User: The target is a bacterial recombinase family protein.

Target sequence: MKIGYARTSTLDQNLDLQLDALKNCGCEKIYQEQISSVKDHRPQLENCLQALRAGDTLYIWRLDRLGRSLKDLINIVTQLQEMDCELVSIKESIDTSTTSGKLTFHLFASLA

Starting minibinder: SLEERLIRKARKAQRVARRIKRFFDKDNRGEVTEADREQNVKNMRELFRLLKEMIRILEEMAQ

Here is the predicted structure of the unmutated complex.
């Protein structure tokens, strides 16, 4: 199943852009949240990760909507791989479902 | 040589990763603009391109 996650800091048109892009990718369920601080707890991301099942693909608009640092992004992708889930980030054109994509993230972790 | 190409790619990837780290540090302080976010999309794409090239070099070295 294709699952989306969207995040913004305030009410604005950026959330609509994210939701439209995720719908155009065929996401059937989209978790969304509005967080006033990037340091705050992300309960909808947690709910999203808990709802994923093996074979699901998580879609996001841009990597800075998912993680707060390179290290945070690596940790999230590692968690997805442990669950047999994949990640697609639309703006960066990143897809972890390929062997090259998986190896790429492991090299990425080595640089961090 | 293949080893020299690999080292050059790795050094460039580290420089790009440092730019990305600076972006996230600024973002965590609420100091980034939309132009900064677009530049960071380019930086993330460049990092992944470099890493994929390094994988190809490693595969050639293994033959």
């Amino acid at each position: 199943m294709k699952i989306g996650y969207a995040r913004t800091s305030t009410l604005d048109q950026n959330l609509d852009l994210q939701l439209d892009a995720l719908k155009n990718c065929g996401c059937e369920k989209i978790y969304q949240e509005q967080i006033s601080s990037v340091k705050d707890h992300r309960p909808q991301l947690e709910n999203c990760l808990q709802a994923l099942r093996a074979g699901d693909t998580l879609y996001i608009w841009r990597l800075d909507r998912l993680g707060r640092s390179l290290k945070d992004l690596i940790n999230i992708v590692t968690q997805l791989q442990e669950m047999d889930c994949e990640l697609v980030s639309i703006k960066e054109s990143i897809d972890t479902s390929t062997t090259s994509g998986k190896l790429t993230f492991h090299l990425f972790a080595s640089l961090a | 040589s293949l080893e020299e190409r690999l080292i050059r790619k790795a050094r460039k990837a580290q420089r790009v990763a440092r730019r990305i780290k600076r972006f996230f540090d600024k973002d965590n302080r609420g100091e980034v603009t939309e132009a900064d976010r677009e530049q960071n999309v380019k930086n993330m794409r460049e990092l992944f391109r470099l890493l994929k090239e390094m994988i190809r070099i490693l595969e050639e070295m293994a033959q």

Reply: All structures and effects on binding here are model predictions, not measurements.

User: What do the binder mutations E38R and F48I do?

Reply: Glu38 grazes target Arg62 and Lys91, while Phe48 rests against target Ile94, Thr104 and Phe105. The pair ranks lower, so the start remains the running best. Arg38 finds no steady partner and the smaller Ile48 misses Phe105; either loss could matter.

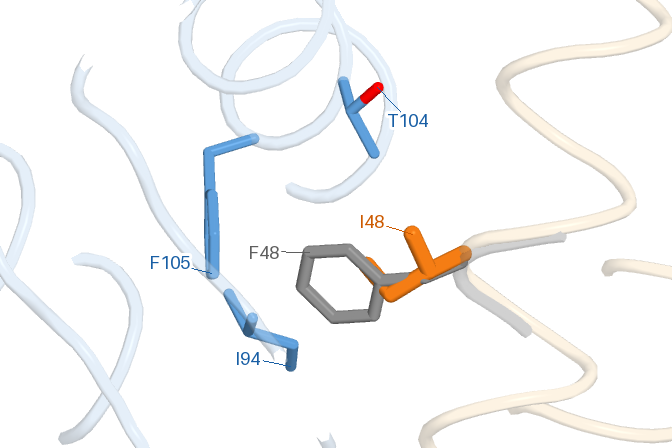
F48I is shown with the old side chain gray, the new one orange, and target Ile94, Thr104 and Phe105 blue. Each close-up shows one of several predicted models, with close polar atoms joined by dashes; the text counts only contacts that most of the models share.

User: What about F48W, enlarging the ring against those three residues?

Reply: It is predicted to be harmless but no better, and is not kept. Trp48 adds target Gly101, suggesting there is room for a larger aromatic.

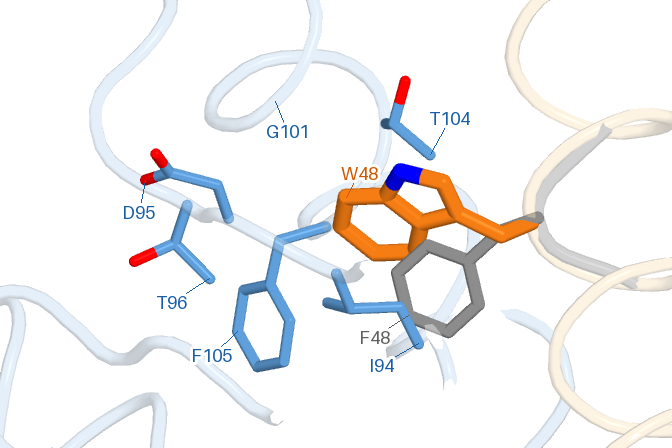
F48W is shown near target Ile94, Gly101, Thr104 and Phe105.

User: And K21D, on the first helix?

Reply: Lys21 only brushes target Leu70. This step comes out ahead in the prediction and becomes the running best. Asp21 stays peripheral, but binder Glu38 gains a salt bridge to target Lys91, so the benefit may be indirect.

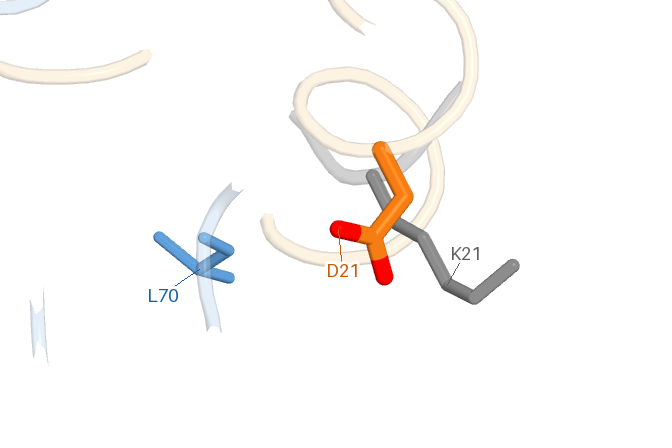
K21D appears beside target Leu70.

User: How do V41I and M44I fare, on the second helix?

Reply: Val41 meets target Arg62, Lys91 and Glu92; Met44 meets target Leu63 and Glu92. The pair is computed to be unfavorable and is dropped. Both isoleucines keep those partners, but binder Glu38 loses its salt bridge and binder Arg37 its packing against Arg62, perhaps because the helix shifts.

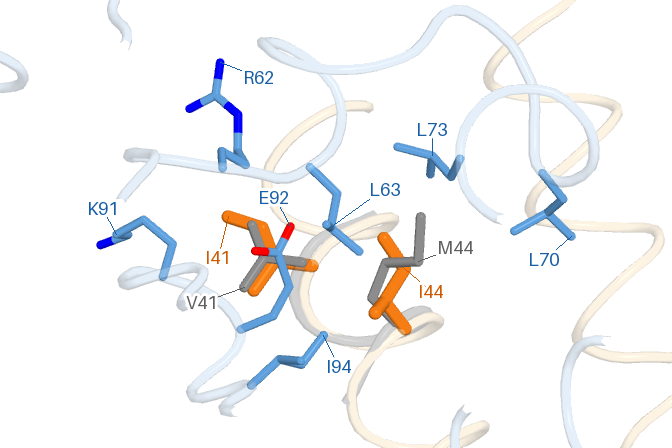
V41I and M44I appear among target Arg62, Leu63, Lys91 and Glu92.

User: What about D21L with E34A?

Reply: Asp21 skims target Leu70, and Glu34 skims target Asn14 and Arg62. This step ranks far lower and is discarded. The binder cannot be placed reliably, so contacts offer no explanation.

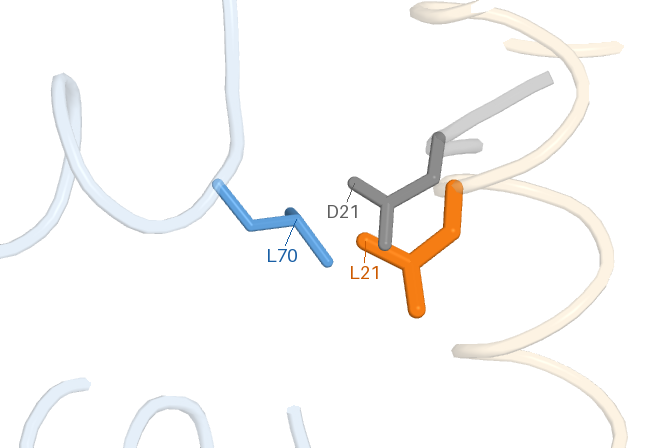
D21L is drawn with target Leu70.

User: And Q14K with A17M?

Reply: On the first helix, Gln14 has no steady partner and Ala17 hardly reaches target Leu70. The modelled interface improves, and both mutations are kept. Lys14 brushes target Leu111, Met17 nestles against target Leu70, Phe108, Leu111 and Ala112, and binder Met54 gains Leu111. Covering this hydrophobic patch probably helps, though neither mutation is tested alone.

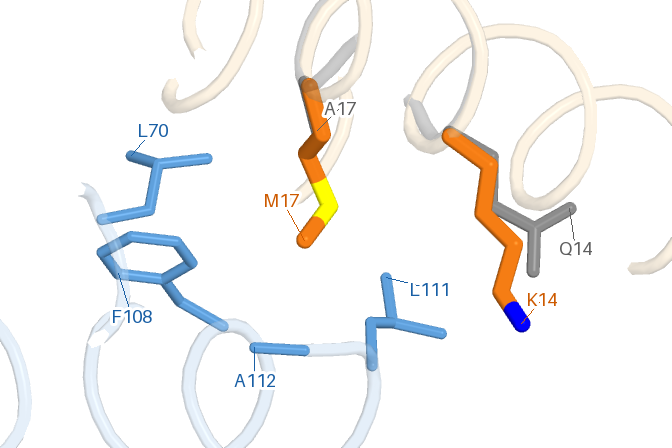
A17M and Q14K appear by target Leu70, Phe108, Leu111 and Ala112.

User: What happens with M17A and F48Q?

Reply: Met17 covers that patch, and Phe48 now contacts target Ile94, Thor104 and Phe108. The pair is predicted to be harmful and is dropped. Ala17 and polar Gln48 make only glancing contacts, suggesting lost hydrophobic burial at both sites.

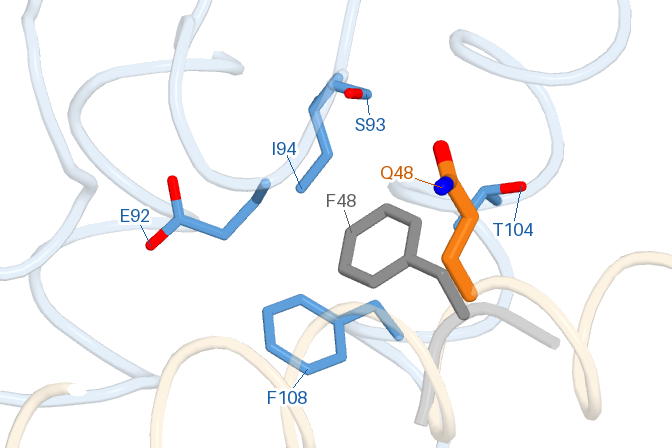
F48Q is shown near target Ile94, Thor104 and Phe108.

User: And R45E with F48M?

Reply: Arg45 hydrogen-bonds to target Lys91's backbone and lies against target Glu92; Phe48 sits as before. This step comes out behind, leaving the running best unchanged. Glu45 loses the bond and Met48 loses target Thr104. Placing an acid near Glu92 may also hurt.

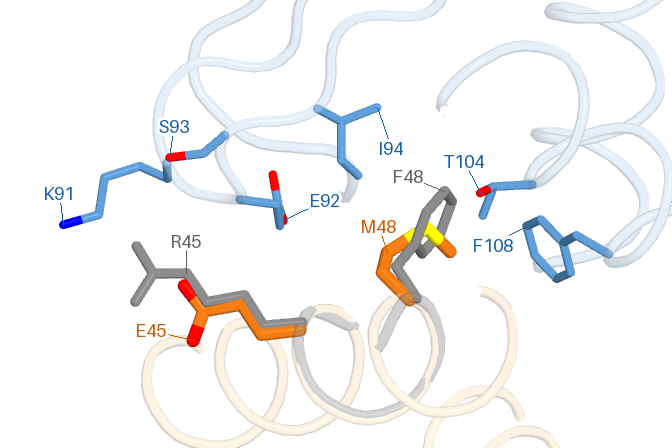
F48M and R45E appear with target Lys91, Glu92, Ile94, Thr104 and Phe108.

User: What do V41A and K52M do?

Reply: Val41 leans on target Arg62, Lys91 and Glu92, while Lys52 grazes target Ser100 and Thr104. The pair ranks lower and is set aside. Met52 remains marginal and Ala41 makes only faint contact, so lost packing at 41 is the likelier cause.

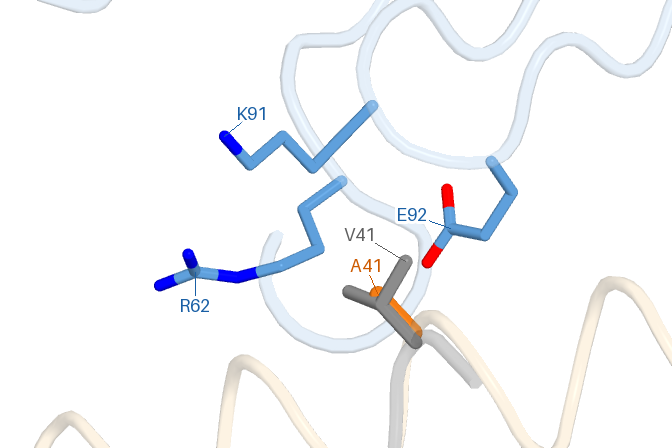
V41A is drawn with target Arg62, Lys91 and Glu92.

User: And K52R alone, at that light contact?

Reply: The prediction is essentially unchanged, so Lys52 stays. Arginine also just skims target Ser100 and Thr104, probably too lightly to matter.

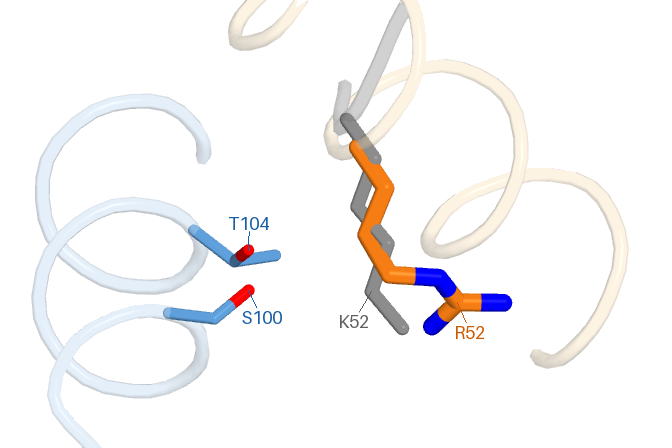
K52R appears beside target Ser100 and Thr104.

User: How about F24L with L47M?

Reply: Phe24 lies across target Asp64, Arg68, Ser69 and Leu73; Leu47 meets target Phe108. The modelled interface deteriorates, and neither is kept. Met47 retains Phe108, but Leu24 misses Leu73. The ring's reach may matter more than the salt bridge that appears between binder Asp27 and target Arg65.

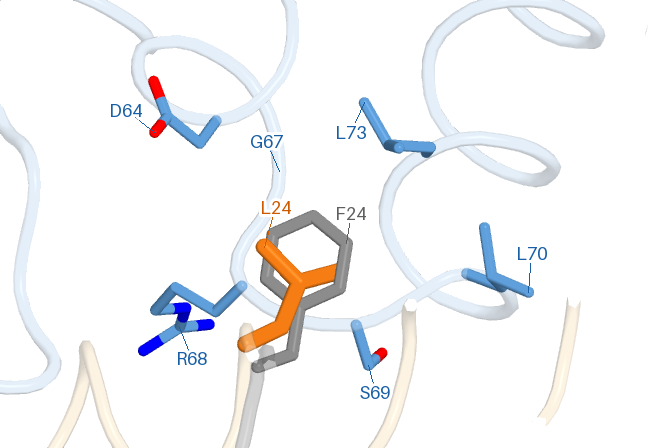
F24L is shown with target Asp64, Arg68, Ser69 and Leu73.

User: And V41Y with I55V?

Reply: Val41 contacts target Arg62, Lys91 and Glu92; Ile55 contacts target Leu103 and Thr104. This step ranks about level and is not adopted. Both replacements keep those partners, and Tyr41 hydrogen-bonds to Lys91's backbone. Lost packing at binder Phe23 and Phe24 may offset the gains.

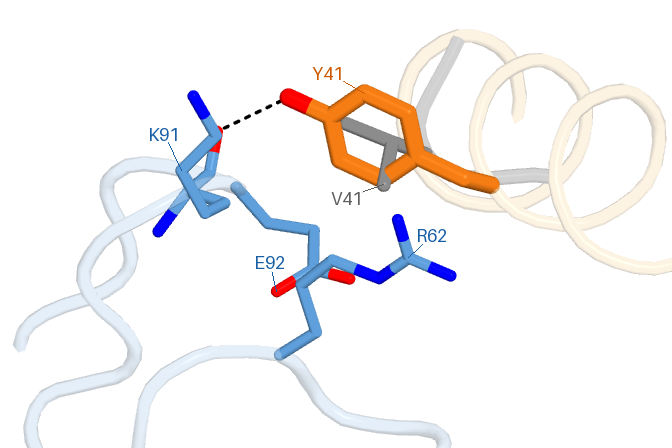
V41Y appears among target Arg62, Lys91 and Glu92.

User: What does I20H do?

Reply: Ile20, on the first helix, sits against target Leu70. The mutation is computed to be strongly unfavorable and is discarded. His20 still meets Leu70, so the likely cost is burying a polar ring against a side chain that offers no hydrogen bonds.

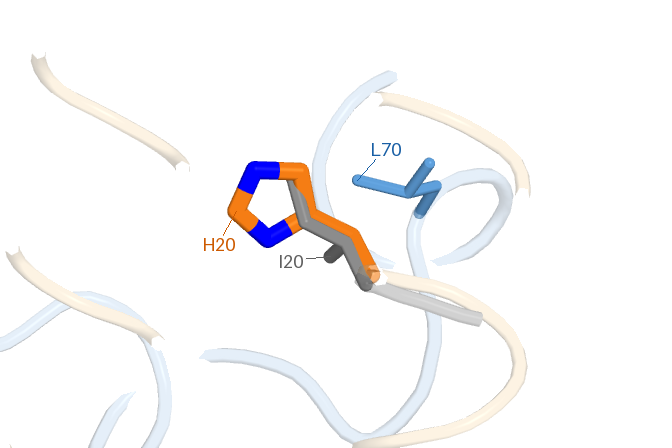
I20H is drawn beside target Leu70.

User: And M17F with R45Q?

Reply: Met17 spans target Leu70, Phe108, Leu111 and Ala112, while Arg45 bonds to target Lys91's backbone. The pair falls behind in the prediction and is dropped. Phe17 and binder Met54 both lose Leu111, and Gln45 loses the bond, so either mutation could be responsible.

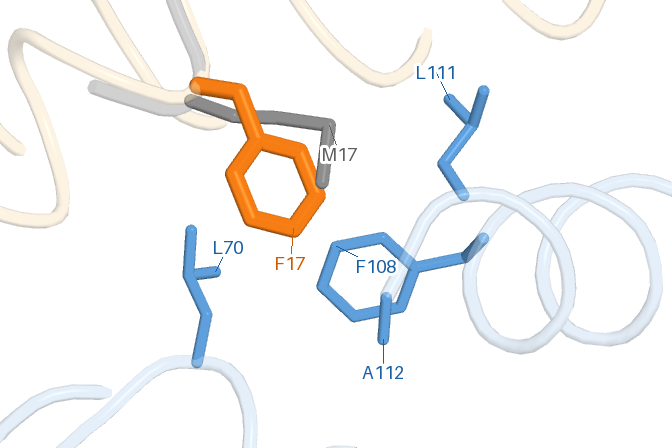
M17F is shown with target Leu70, Phe108, Leu111 and Ala112.

User: What about D21G with R45H?

Reply: Asp21 brushes target Leu70; Arg45 engages target Lys91 and Glu92. This step ranks lower, and the running best stands. Gly21 still brushes Leu70, and His45 bonds to the backbones of both Lys91 and Glu92. Contacts do not explain the decline, though glycine may loosen the helix and histidine largely lacks arginine's charge.

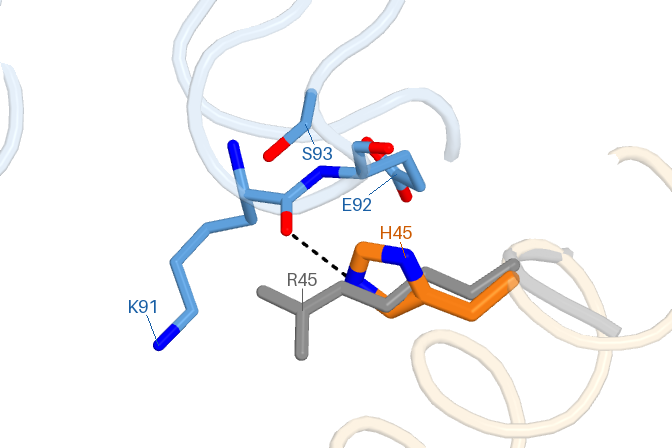
R45H appears near target Lys91, Glu92 and Ser93.

User: And K12A with M44F?

Reply: Lys12 has no stable target contact, while Met44 touches target Leu63 and Glu92. The pair is predicted to be helpful and joins the running best. Ala12 stays clear, whereas Phe44 keeps both partners and adds target Leu70 and Leu73. The ring plausibly fills this leucine cluster better, although its effect is not isolated.

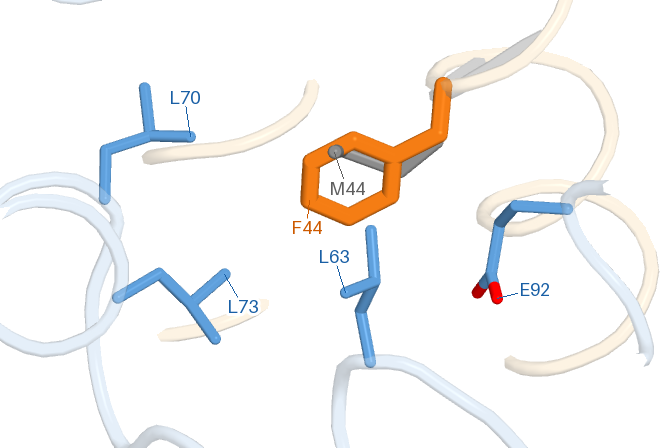
M44F is shown among target Leu63, Leu70, Leu73 and Glu92.

User: How do L51G and K52R fare?

Reply: Leu51 rests on target Thr104, Leu107 and Phe108; Lys52 skims target Ser100 and Thr104. The step is computed to be neutral and is not carried forward. Both new residues make only light contact. Binder Phe48 regains Phe108, which might compensate for the missing leucine.

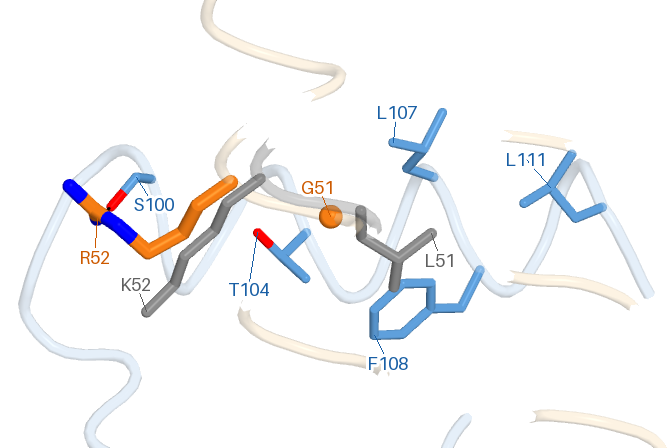
L51G and K52R appear with target Ser100, Thr104, Leu107 and Phe108.

User: And M17I with R37K?

Reply: Met17 covers its hydrophobic patch; Arg37 lies against target Arg62 and forms a salt bridge with target Asp64. The modelled interface deteriorates, so both are dropped. Ile17 retains only target Leu111, and Lys37 trades the bridge for a backbone hydrogen bond to Arg62. Shorter reach may hurt at both sites.

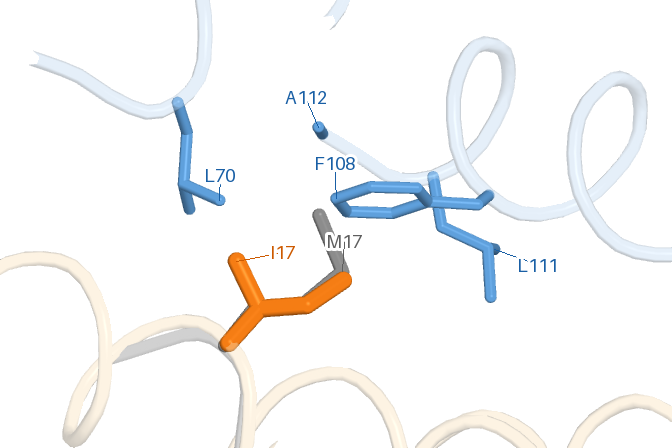
M17I is drawn with target Leu70, Phe108, Leu111 and Ala112.

User: Which design is best overall?

Reply: The one carrying K12A, Q14K, A17M, K21D and M44F. It ranks far higher than the start, with a confidently predicted interface.

Final sequence: SLEERLIRKARAAKRVMRRIDRFFDKDNRGEVTEADREQNVKNFRELFRLLKEMIRILEEMAQ

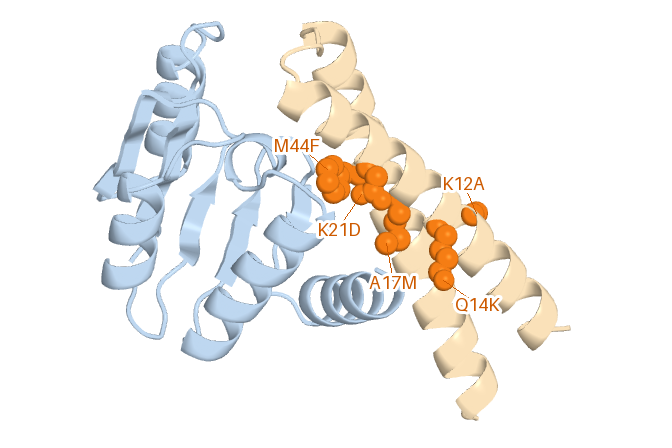
The final complex shows the target in pale blue and the binder in pale orange, with mutated side chains as orange spheres.

User: What does this target want from a binder?

Reply: The predictions favor hydrophobic coverage of target Leu63, Leu70, Leu73, Phe108 and Leu111. On the binder, that means flexible methionine at 17, nonpolar isoleucine at 20, and aromatics at 24, 44 and 48. Around this core, they favor Asp21, valine or possibly tyrosine at 41, Arg37 paired with target Asp64, and Glu38 and Arg45 facing the target's Lys91–Glu92 loop. Binder positions 51, 52 and 55 appear more tolerant.

They argue against histidine at 20, combining D21L with E34A, shortening 17 or 41, removing the rings at 24 or 48, and replacing the arginines at 37 or 45. Most of these preferences rest on paired mutations, so individual contributions remain uncertain.